A tryptophan on one of the helices of RelE is the most distinctive residue of this binding site, with a broad aromatic ring and an NH that can donate a hydrogen bond. The target, RelE from Hydrogenothermaceae, is the mRNA-degrading toxin of the RelBE toxin-antitoxin system, and the binder is a nanobody. All structures and outcomes here are computed predictions, and none has been tested by experiment.

Target sequence: MEIEYSQHFWEQLKERVKSSPVELTIEIIEDTIKNPDFIVEDRKPCREGRVKKIQGRCLKVVVEKEFNKLKVITIFWDRTLRRRGLCK

Starting nanobody: QVQLQESGGGLVQAGGSLRLSCAASGRTDSLAAMGWFRQAPGKEREFVATVPPFLNNTVYADFVKGRFTLSRDNAKNMVYLQMNSLKPEDTAVYYCGAGDPSSSIDFRKEWAYWGQGTQVTVSS

Co-folded model of the target and the binder:
Amino acid sequence: MEIEYSQHFWEQLKERVKSSPVELTIEIIEDTIKNPDFIVEDRKPCREGRVKKIQGRCLKVVVEKEFNKLKVITIFWDRTLRRRGLCK
Amino acid sequence: QVQLQESGGGLVQAGGSLRLSCAASGRTDSLAAMGWFRQAPGKEREFVATVPPFLNNTVYADFVKGRFTLSRDNAKNMVYLQMNSLKPEDTAVYYCGAGDPSSSIDFRKEWAYWGQGTQVTVSS
């Protein structure tokens, strides 16, 4: 499986690192993509949210599936999933 | 319009150390990532150490095994590679690379800008 990072992902990562509750590293990000704890649907059918539970929070990385590639679209700490109790 | 200039290569005995430097000039305010790659004769260029955009952690290739350390001086637009415990297998041309946010960035493979390279030769 090949991972490609979009320009939009880098723009979002720049903002997310400023106030992230947990230090983000490329290892954490790529582990979330490759070994998510669970997957959620995205509004666009070719996309999905890959979610990792980290210190009681949910890191979500949105990817777009293309053949044997995953195009990484955005990243954020999903507060809705946390409020639903899904990040424990 | 970014220029990269490597320095610090040379000949060293196995077990020795070298410190490589890379100076970036030009429109450096657009750079998001910098790193080091190497190419031995007859081989493809391979990544050595990179800092992905906007992150503080360095990604090292498996063969580094703790022997090399990447550091940055953002005020001077410099990146360094401290190479310790050098082995003959480390003999290669070492290249500095830099990523431009306006293009796709694969921080392990492909970069918008490359330096001319500096030769590192490790004798047994």
């Amino acid at each position: 499986m090949e991972i490609e990072y979009s320009q939009h992902f880098w723009e979002q990562l720049k903002e997310r690192v400023k106030s992230s509750p947990v230090e983000l590293t490329i290892e954490i990000i790529e582990d979330t993509i490759k070994n998510p704890d669970f997957i959620v649907e995205d509004r666009k059918p070719c996309r999905e949210g890959r979610v990792k539970k980290i210190q009681g929070r949910c890191l979500k990385v949105v990817v777009e599936k293309e053949f044997n590639k995953l195009k990484v679209i955005t990243i954020f700490w999903d507060r809705t999933l946390r409020r639903r109790g899904l990040c424990k | 319009q970014v220029q990269l200039q490597e320095s610090g290569g040379g000949l060293v005995q196995a077990g020795g150390s070298l410190r490589l430097s890379c100076a970036a000039s030009g429109r450096t305010d657009s750079l998001a990532a910098m790193g080091w790659f190497r190419q031995a004769p007859g081989k493809e260029r391979e990544f050595v150490a990179t800092v992905p955009p906007f992150l503080n952690n360095t990604v090292y290739a498996d063969f580094v095994k703790g022997r090399f350390t990447l550091s940055r001086d953002n005020a001077k637009n410099m990146v360094y590679l401290q190479m310790n415990s050098l082995k003959p297998e480390d003999t290669a041309v070492y290249y500095c690379g830099a990523g431009d946010p306006s293009s796709s960035i694969d921080f392990r493979k492909e970069w918008a800008y490359w330096g001319q390279g500096t030769q590192v030769t490790v004798s047994s």

Numbering runs sequentially along each chain and follows no antibody scheme. The target's tryptophan, Trp10, shares its helix with Gln7, Leu13 and Lys14. The site also takes in a strand from Glu2 to Tyr5, a loop with Leu24 and Thr25, and a helix bearing Ile26, Glu27, Ile29 and Glu30. The starting nanobody meets it with CDR2 and CDR3. Every change is in the nanobody, and each variant is built on the best design so far, which it replaces only if it fares better.

Are the CDR2 changes proline 52 to leucine, proline 53 to isoleucine and asparagine 57 to glutamine tolerated without loss of affinity?

Result: Yes, predicted affinity even improves, and all three are carried forward. Leu52 lies against the target's Ile26 as the proline did, while Ile53 gives up its hold on Trp10. The longer Gln57 keeps the contacts with the target's Thr25 and Glu27 and now also touches Ile26 and hydrogen-bonds to its backbone. That reach may help, but the changes share the credit.

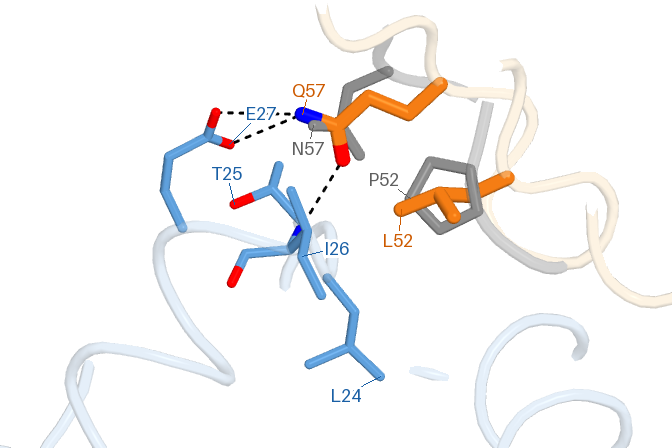
Asparagine 57 to glutamine and proline 52 to leucine, with old side chains in gray, new ones in orange and the target's Leu24 to Glu27 in blue. These views use one predicted model apiece and draw its polar contacts as dashes; the text goes by what most predictions agree on, which may be fewer bonds.

Does a variant with glutamine 57 to serine and serine 102 to leucine retain, exceed or fall short of the binding of the best design so far?

Result: It is predicted to fall short. Ser57 still bonds to the target's Ile26 backbone but loses Thr25 and the hydrogen bond to Glu27, probably because it is too short. In CDR3, position 102 only grazes the target's Gln7 with either side chain.

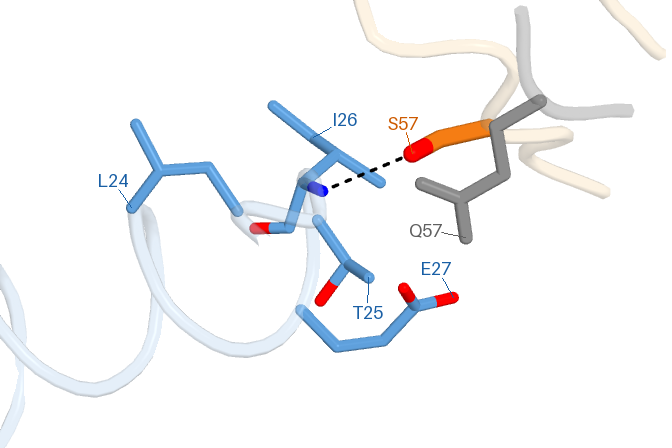
Glutamine 57 to serine, beside the target's Leu24 to Glu27.

Do glutamine 57 to asparagine and proline 101 to isoleucine compromise binding?

Result: Yes, modelled binding is weaker. Asn57 has the same amide on a shorter arm, and here it misses the target's Glu27. Ile101 touches Trp10 as the proline did, although losing proline's rigidity could also cost something.

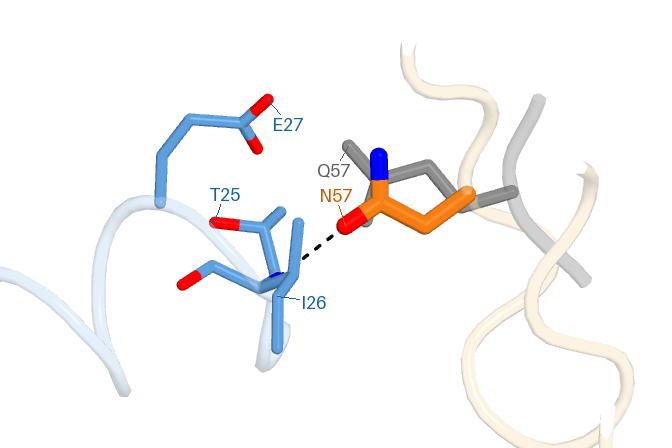
Glutamine 57 to asparagine, beside the target's Thr25, Ile26 and Glu27.

Are phenylalanine 54 to proline, leucine 55 to valine and serine 102 to tyrosine tolerated?

Result: No, predicted affinity drops sharply. Leu55 sits in a hydrophobic patch formed by the target's Leu13, Leu24, Ile26 and Ile29, of which the shorter valine reaches only Leu13. Pro54 trades the target's Lys14 for Leu13, and Tyr102 settles against Gln7. The underfilled patch is a plausible cause.

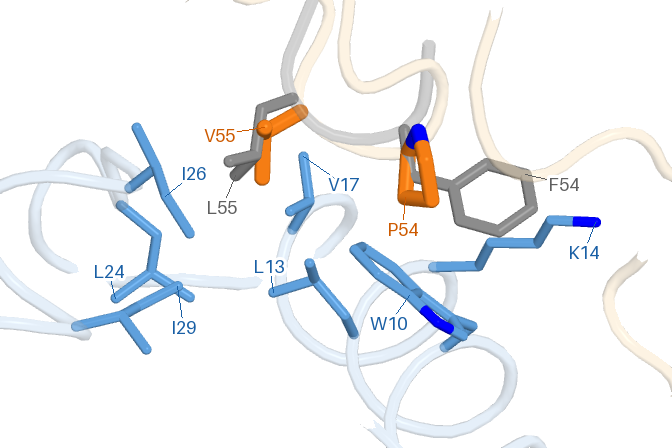
Leucine 55 to valine and phenylalanine 54 to proline, with target residues including Trp10, Leu13, Leu24 and Ile29.

With leucine 55 to phenylalanine and serine 103 to arginine, is binding retained, exceeded or reduced?

Result: It is predicted to be greatly reduced. Phe55 keeps the leucine's partners and adds the target's Val17 and Thr25, while position 103 remains at the fringe of Tyr5. The contacts do not explain the loss. The rigid ring may fit poorly, or the arginine may be responsible.

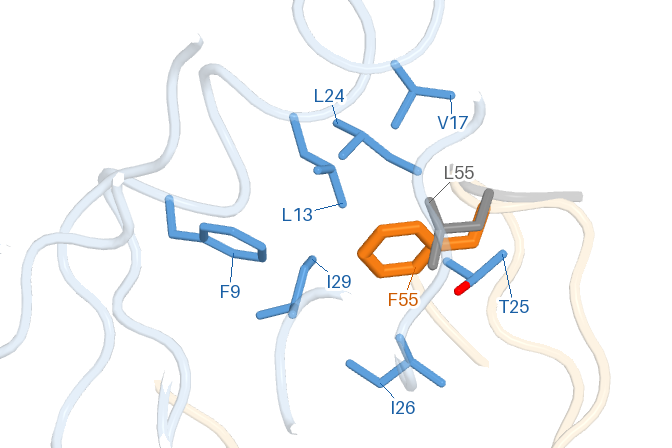
Leucine 55 to phenylalanine, among the target's Leu13, Val17, Leu24, Ile26 and Ile29.

Do phenylalanine 54 to isoleucine and serine 102 to leucine compromise binding?

Result: No, computed binding is about the same, and the best design so far stays. Ile54 keeps the target's Trp10 and Lys14 and adds Leu13, so a ring appears dispensable here. Leu102 makes no lasting contact. Its apparent harmlessness suggests that Ser57 caused the earlier loss when the two came together.

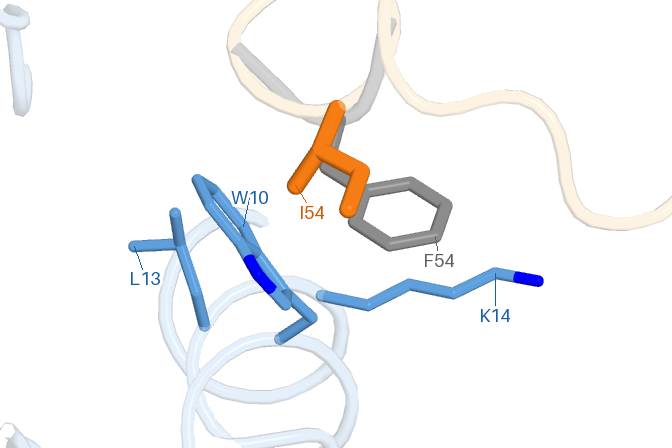
Phenylalanine 54 to isoleucine, with the target's Trp10, Leu13 and Lys14.

Are the CDR3 changes arginine 108 to serine and glutamate 110 to tyrosine tolerated?

Result: No, predicted affinity falls. Serine cannot replace the salt bridge from Arg108 to the target's Glu30, and the neighboring Phe107 slips off the target's Ile26. Position 110 has no stable contact before or after, which makes the lost charge pair the likelier cause.

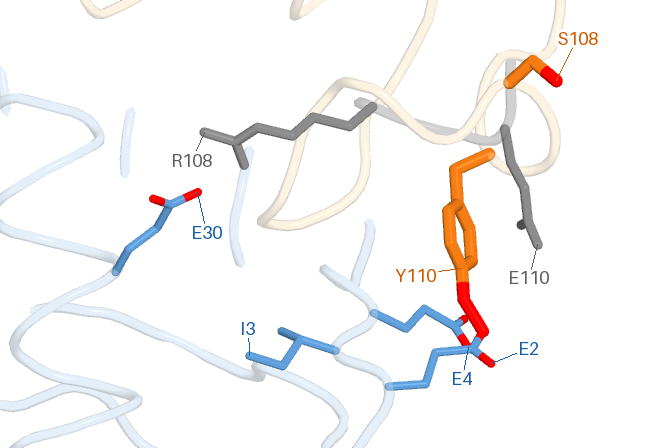
Glutamate 110 to tyrosine and arginine 108 to serine, with the target's Glu2, Ile3, Glu4 and Glu30.

Does alanine 32 to tyrosine, in CDR1, retain, exceed or fall short of the binding of the best design so far?

Result: It is predicted to exceed it, and Tyr32 is kept. Both residues touch the target's Trp10, but a ring offers far more surface than a methyl group, which probably explains the gain. The nanobody's Pro101 also comes to rest against the target's Gln7. As the only change, the tyrosine earns the credit.

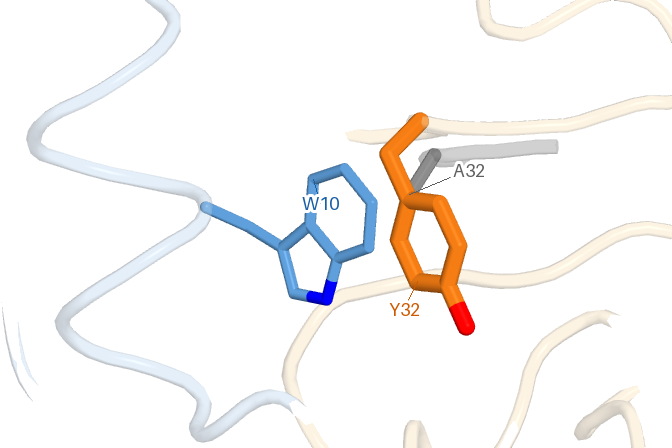
Alanine 32 to tyrosine, next to the target's Trp10.

Do phenylalanine 54 to methionine, leucine 55 to methionine and lysine 109 to methionine compromise binding?

Result: Yes, severely, according to the prediction. Met54 adds the target's Leu13, Met55 exchanges Leu24 for Thr25, and Met109 abandons the lysine's salt bridge with the target's Glu2. Both that loss and the cost of ordering flexible side chains could contribute.

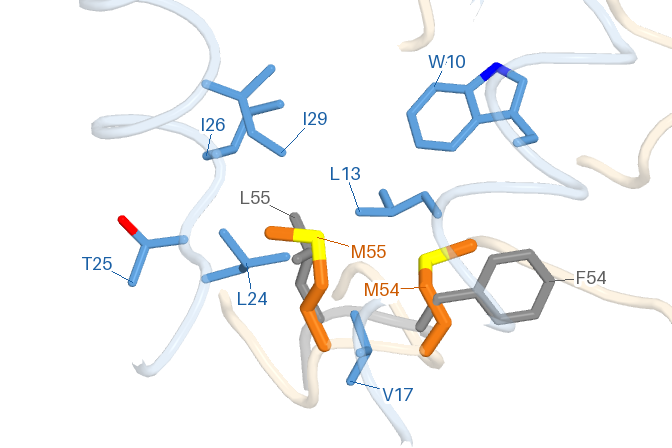
Leucine 55 and phenylalanine 54 to methionine, with target residues including Trp10, Leu13, Leu24 and Ile26.

Are tyrosine 32 to isoleucine and isoleucine 105 to threonine tolerated?

Result: Yes, predicted affinity rises, and both are carried forward. Ile32 stays on the target's Trp10. Where Ile105 only brushed the target's Tyr5, Thr105 forms a backbone-to-backbone hydrogen bond with it, perhaps because the smaller residue lets CDR3 approach the strand. The backbone of the nanobody's Ser104 also bonds to Trp10, while its Phe54 leaves that ring.

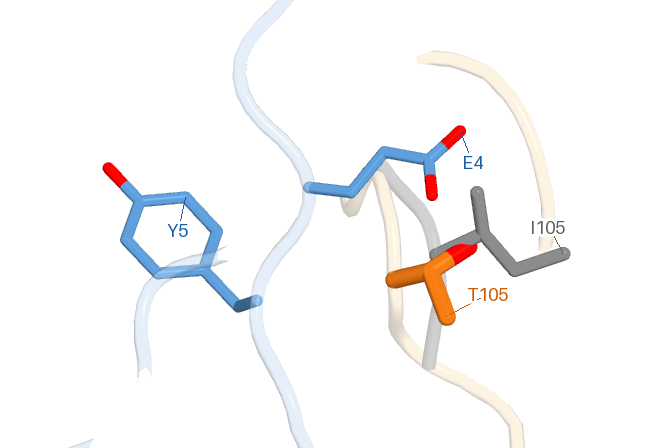
Isoleucine 105 to threonine, beside the target's Glu4 and Tyr5.

With aspartate 29 to proline, serine 104 to alanine and threonine 105 to serine, is binding retained, exceeded or reduced?

Result: Predicted binding is roughly retained, and the changes are not adopted. Pro29 loses only a glancing contact with the target's Lys14. Ala104 and Ser105 preserve the hydrogen bonds to Trp10 and Tyr5, and the alanine also leans on Trp10. These bonds use the nanobody's backbone, so other small side chains can plausibly serve.

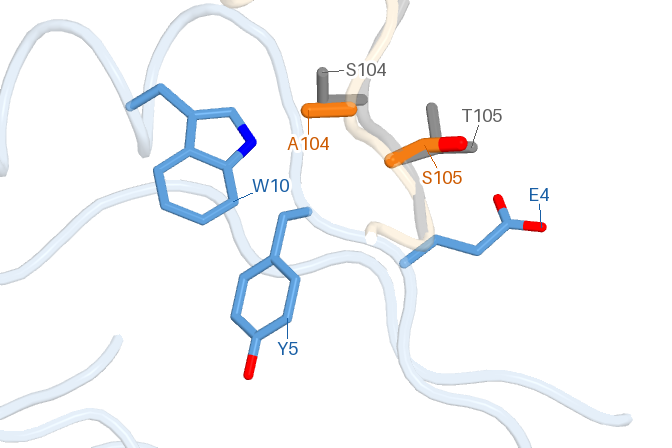
Threonine 105 to serine and serine 104 to alanine, with the target's Glu4, Tyr5 and Trp10.

Do isoleucine 32 to leucine and phenylalanine 54 to asparagine compromise binding?

Result: Yes, modelled binding is much weaker. Leu32 still touches the target's Trp10. Asn54 swaps packing against Lys14 for a hydrogen bond to the Trp10 backbone. Meanwhile the nanobody's Ser104 loses its bond and Phe107 leaves both Tyr5 and Trp10. One polar link seems a poor exchange for this nonpolar packing.

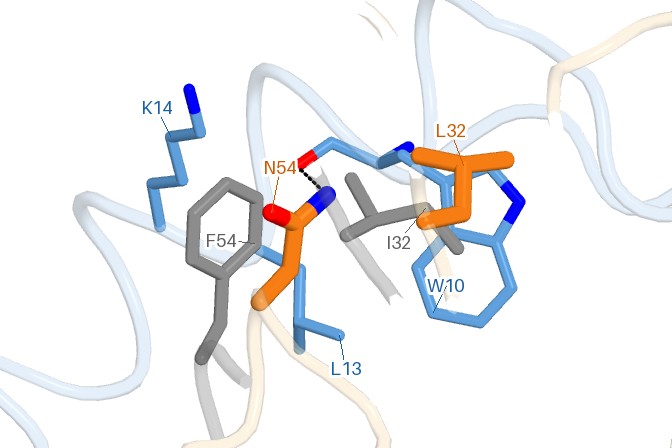
Phenylalanine 54 to asparagine and isoleucine 32 to leucine, with the target's Trp10, Leu13 and Lys14.

Are phenylalanine 54 to glutamate and valine 59 to aspartate tolerated?

Result: No, much of the predicted affinity is lost. Glu54 lies against the target's Lys14 without forming a salt bridge, Asp59 drops the valine's faint touch on Ile26, and the nanobody's Ser104 no longer bonds to Trp10. Placing unpaired charges beside a greasy surface probably costs them favorable contact with water.

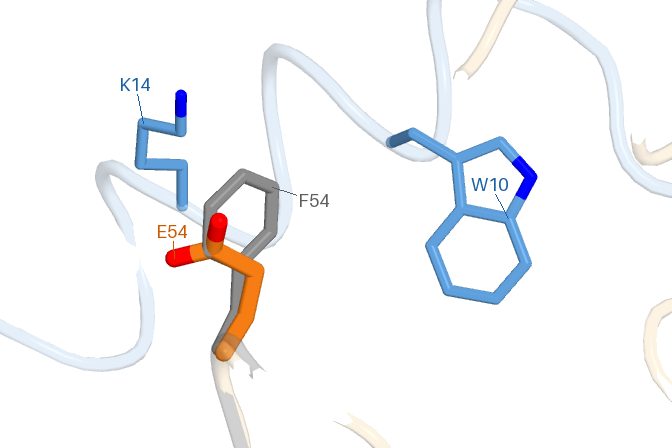
Phenylalanine 54 to glutamate, with the target's Trp10 and Lys14.

Does alanine 112 to aspartate retain, exceed or fall short of the binding of the best design so far?

Result: It falls short in the prediction. Neither residue at this CDR3 position holds a contact with the target, so the contacts offer no explanation. An effect on the loop's shape or charge is possible.

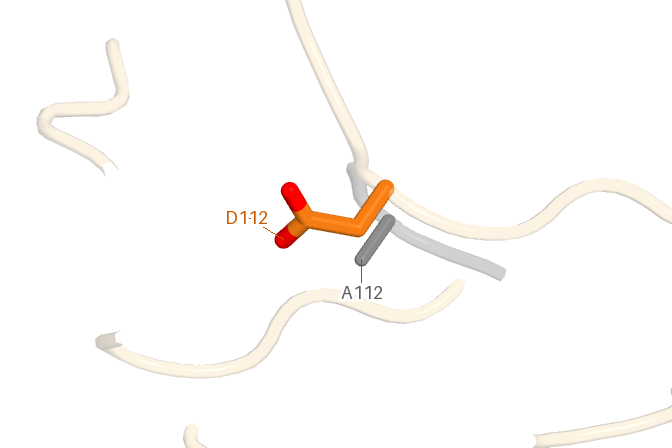
Alanine 112 to aspartate, with no target residue near enough to be drawn.

Do phenylalanine 54 to leucine and proline 101 to threonine compromise binding?

Result: Yes, predicted binding declines. Leu54 keeps the target's Lys14 and adds Leu13. Thr101 keeps Trp10 but loses Gln7, and the nanobody's Ser104 loses its hydrogen bond. Since isoleucine at 54 was tolerated, a CDR3 loosened by removing its proline is a reasonable suspect.

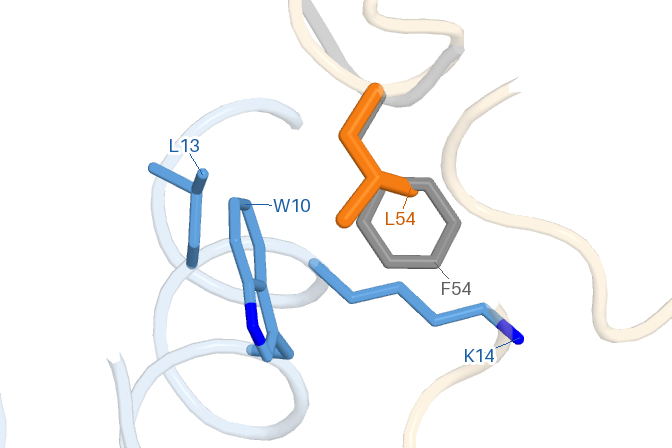
Phenylalanine 54 to leucine, with the target's Trp10, Leu13 and Lys14.

Is leucine 52 to proline tolerated?

Result: No, this single change causes a large loss of predicted affinity. Pro52 still touches the target's Ile26, but the nanobody's Leu55 comes away from Leu13, Leu24 and Ile26, while Phe54 moves onto Leu13 and Val17. Proline restricts the backbone, and in this design it appears to displace the tip of CDR2.

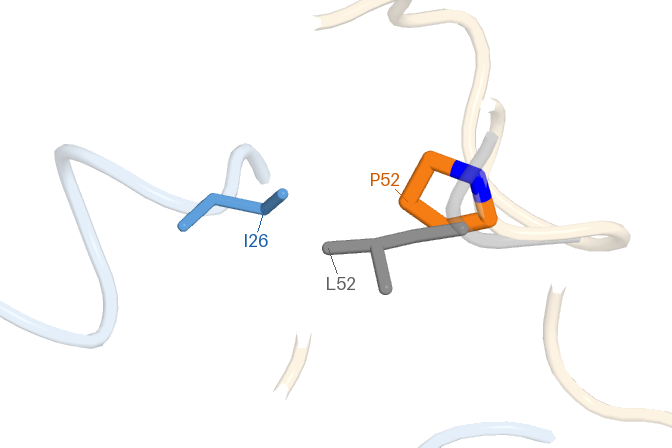
Leucine 52 to proline, next to the target's Ile26.

With proline 101 to glutamine, threonine 105 to histidine and phenylalanine 107 to methionine, is binding retained, exceeded or reduced?

Result: It is predicted to fall steeply. His105 engages the target's Glu2 and Glu4 but forfeits the backbone bond to Tyr5. Gln101 leaves Gln7 and bonds to Trp10 through its backbone, while Ser104 stops doing so. Met107 keeps Tyr5, Trp10 and Ile26 and adds Phe9. The nanobody's Asp106 now lies near the target's like-charged Glu30, suggesting an unfavorable rearrangement of CDR3.

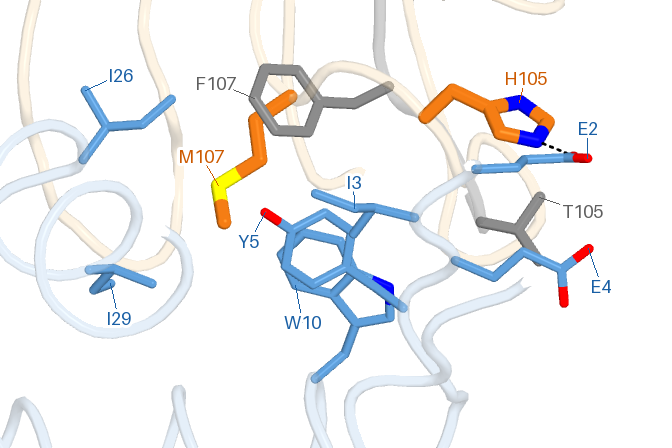
Phenylalanine 107 to methionine and threonine 105 to histidine, with target residues including Glu2, Glu4, Tyr5, Trp10 and Ile26.

Do isoleucine 32 to tyrosine and glutamate 110 to aspartate compromise binding?

Result: No, they strengthen predicted binding, and both are kept. Tyr32 lies on the target's Trp10 and the nanobody's Phe54 returns to that ring, although the Ser104 bond to it disappears. Position 110 stays clear of the target. The aromatic packing probably matters most, which also hints that Thr105 drove the gain when Ile32 came in.

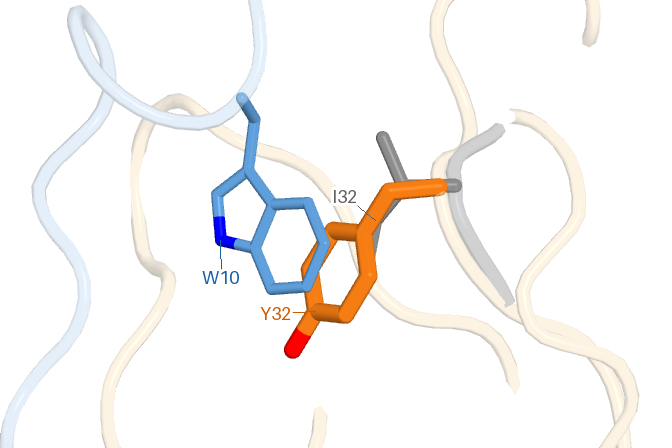
Isoleucine 32 to tyrosine, next to the target's Trp10.

Are tyrosine 32 to alanine and glutamine 57 to asparagine tolerated?

Result: No, predicted affinity is far lower. Ala32 still touches the target's Trp10, but with only a methyl group, and Asn57 again misses Glu27. Both shortenings agree with earlier variants, though their shares cannot be separated.

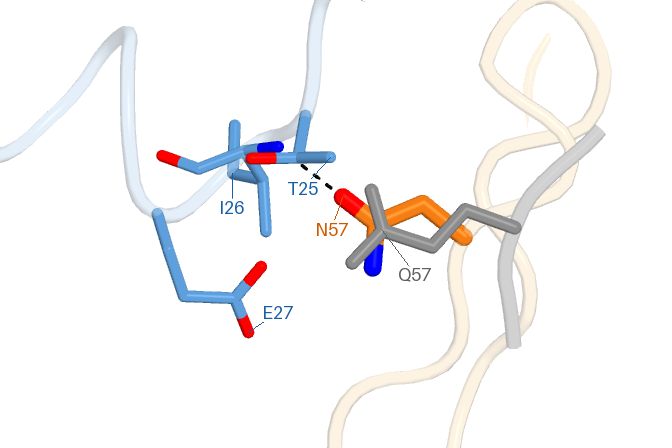
Glutamine 57 to asparagine, beside the target's Thr25, Ile26 and Glu27.

The best design overall differs from the start by Tyr32, Leu52, Ile53, Gln57, Thr105 and Asp110. It is predicted to bind far better, and its interface is modelled with confidence.

Final nanobody: QVQLQESGGGLVQAGGSLRLSCAASGRTDSLYAMGWFRQAPGKEREFVATVLIFLNQTVYADFVKGRFTLSRDNAKNMVYLQMNSLKPEDTAVYYCGAGDPSSSTDFRKDWAYWGQGTQVTVSS

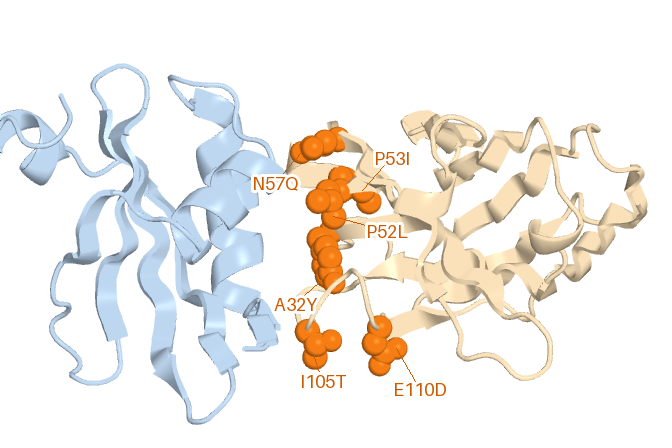
The whole final complex, with the target in pale blue, the nanobody in pale orange and side chains that differ from the start as orange spheres.

The predictions favor a binder that surrounds the target's Trp10 with tyrosine at 32, proline at 101, phenylalanine at 107 and a bulky nonpolar residue, phenylalanine or isoleucine, at 54. They favor leucine at 52 against the target's Ile26, and leucine at 55 in the patch of Leu13, Leu24, Ile26 and Ile29. Around this core they prefer glutamine at 57 to reach the target's Glu27, a small residue at 105 whose backbone pairs with Tyr5, and the nanobody's Arg108 and Lys109 opposite Glu30 and Glu2.

They disfavor proline at 52 and aspartate at 112, each tested alone. On the less certain evidence of combined changes, they also argue against polar residues at 54, replacing Leu55 or Pro101, shortening Gln57 and removing either salt bridge.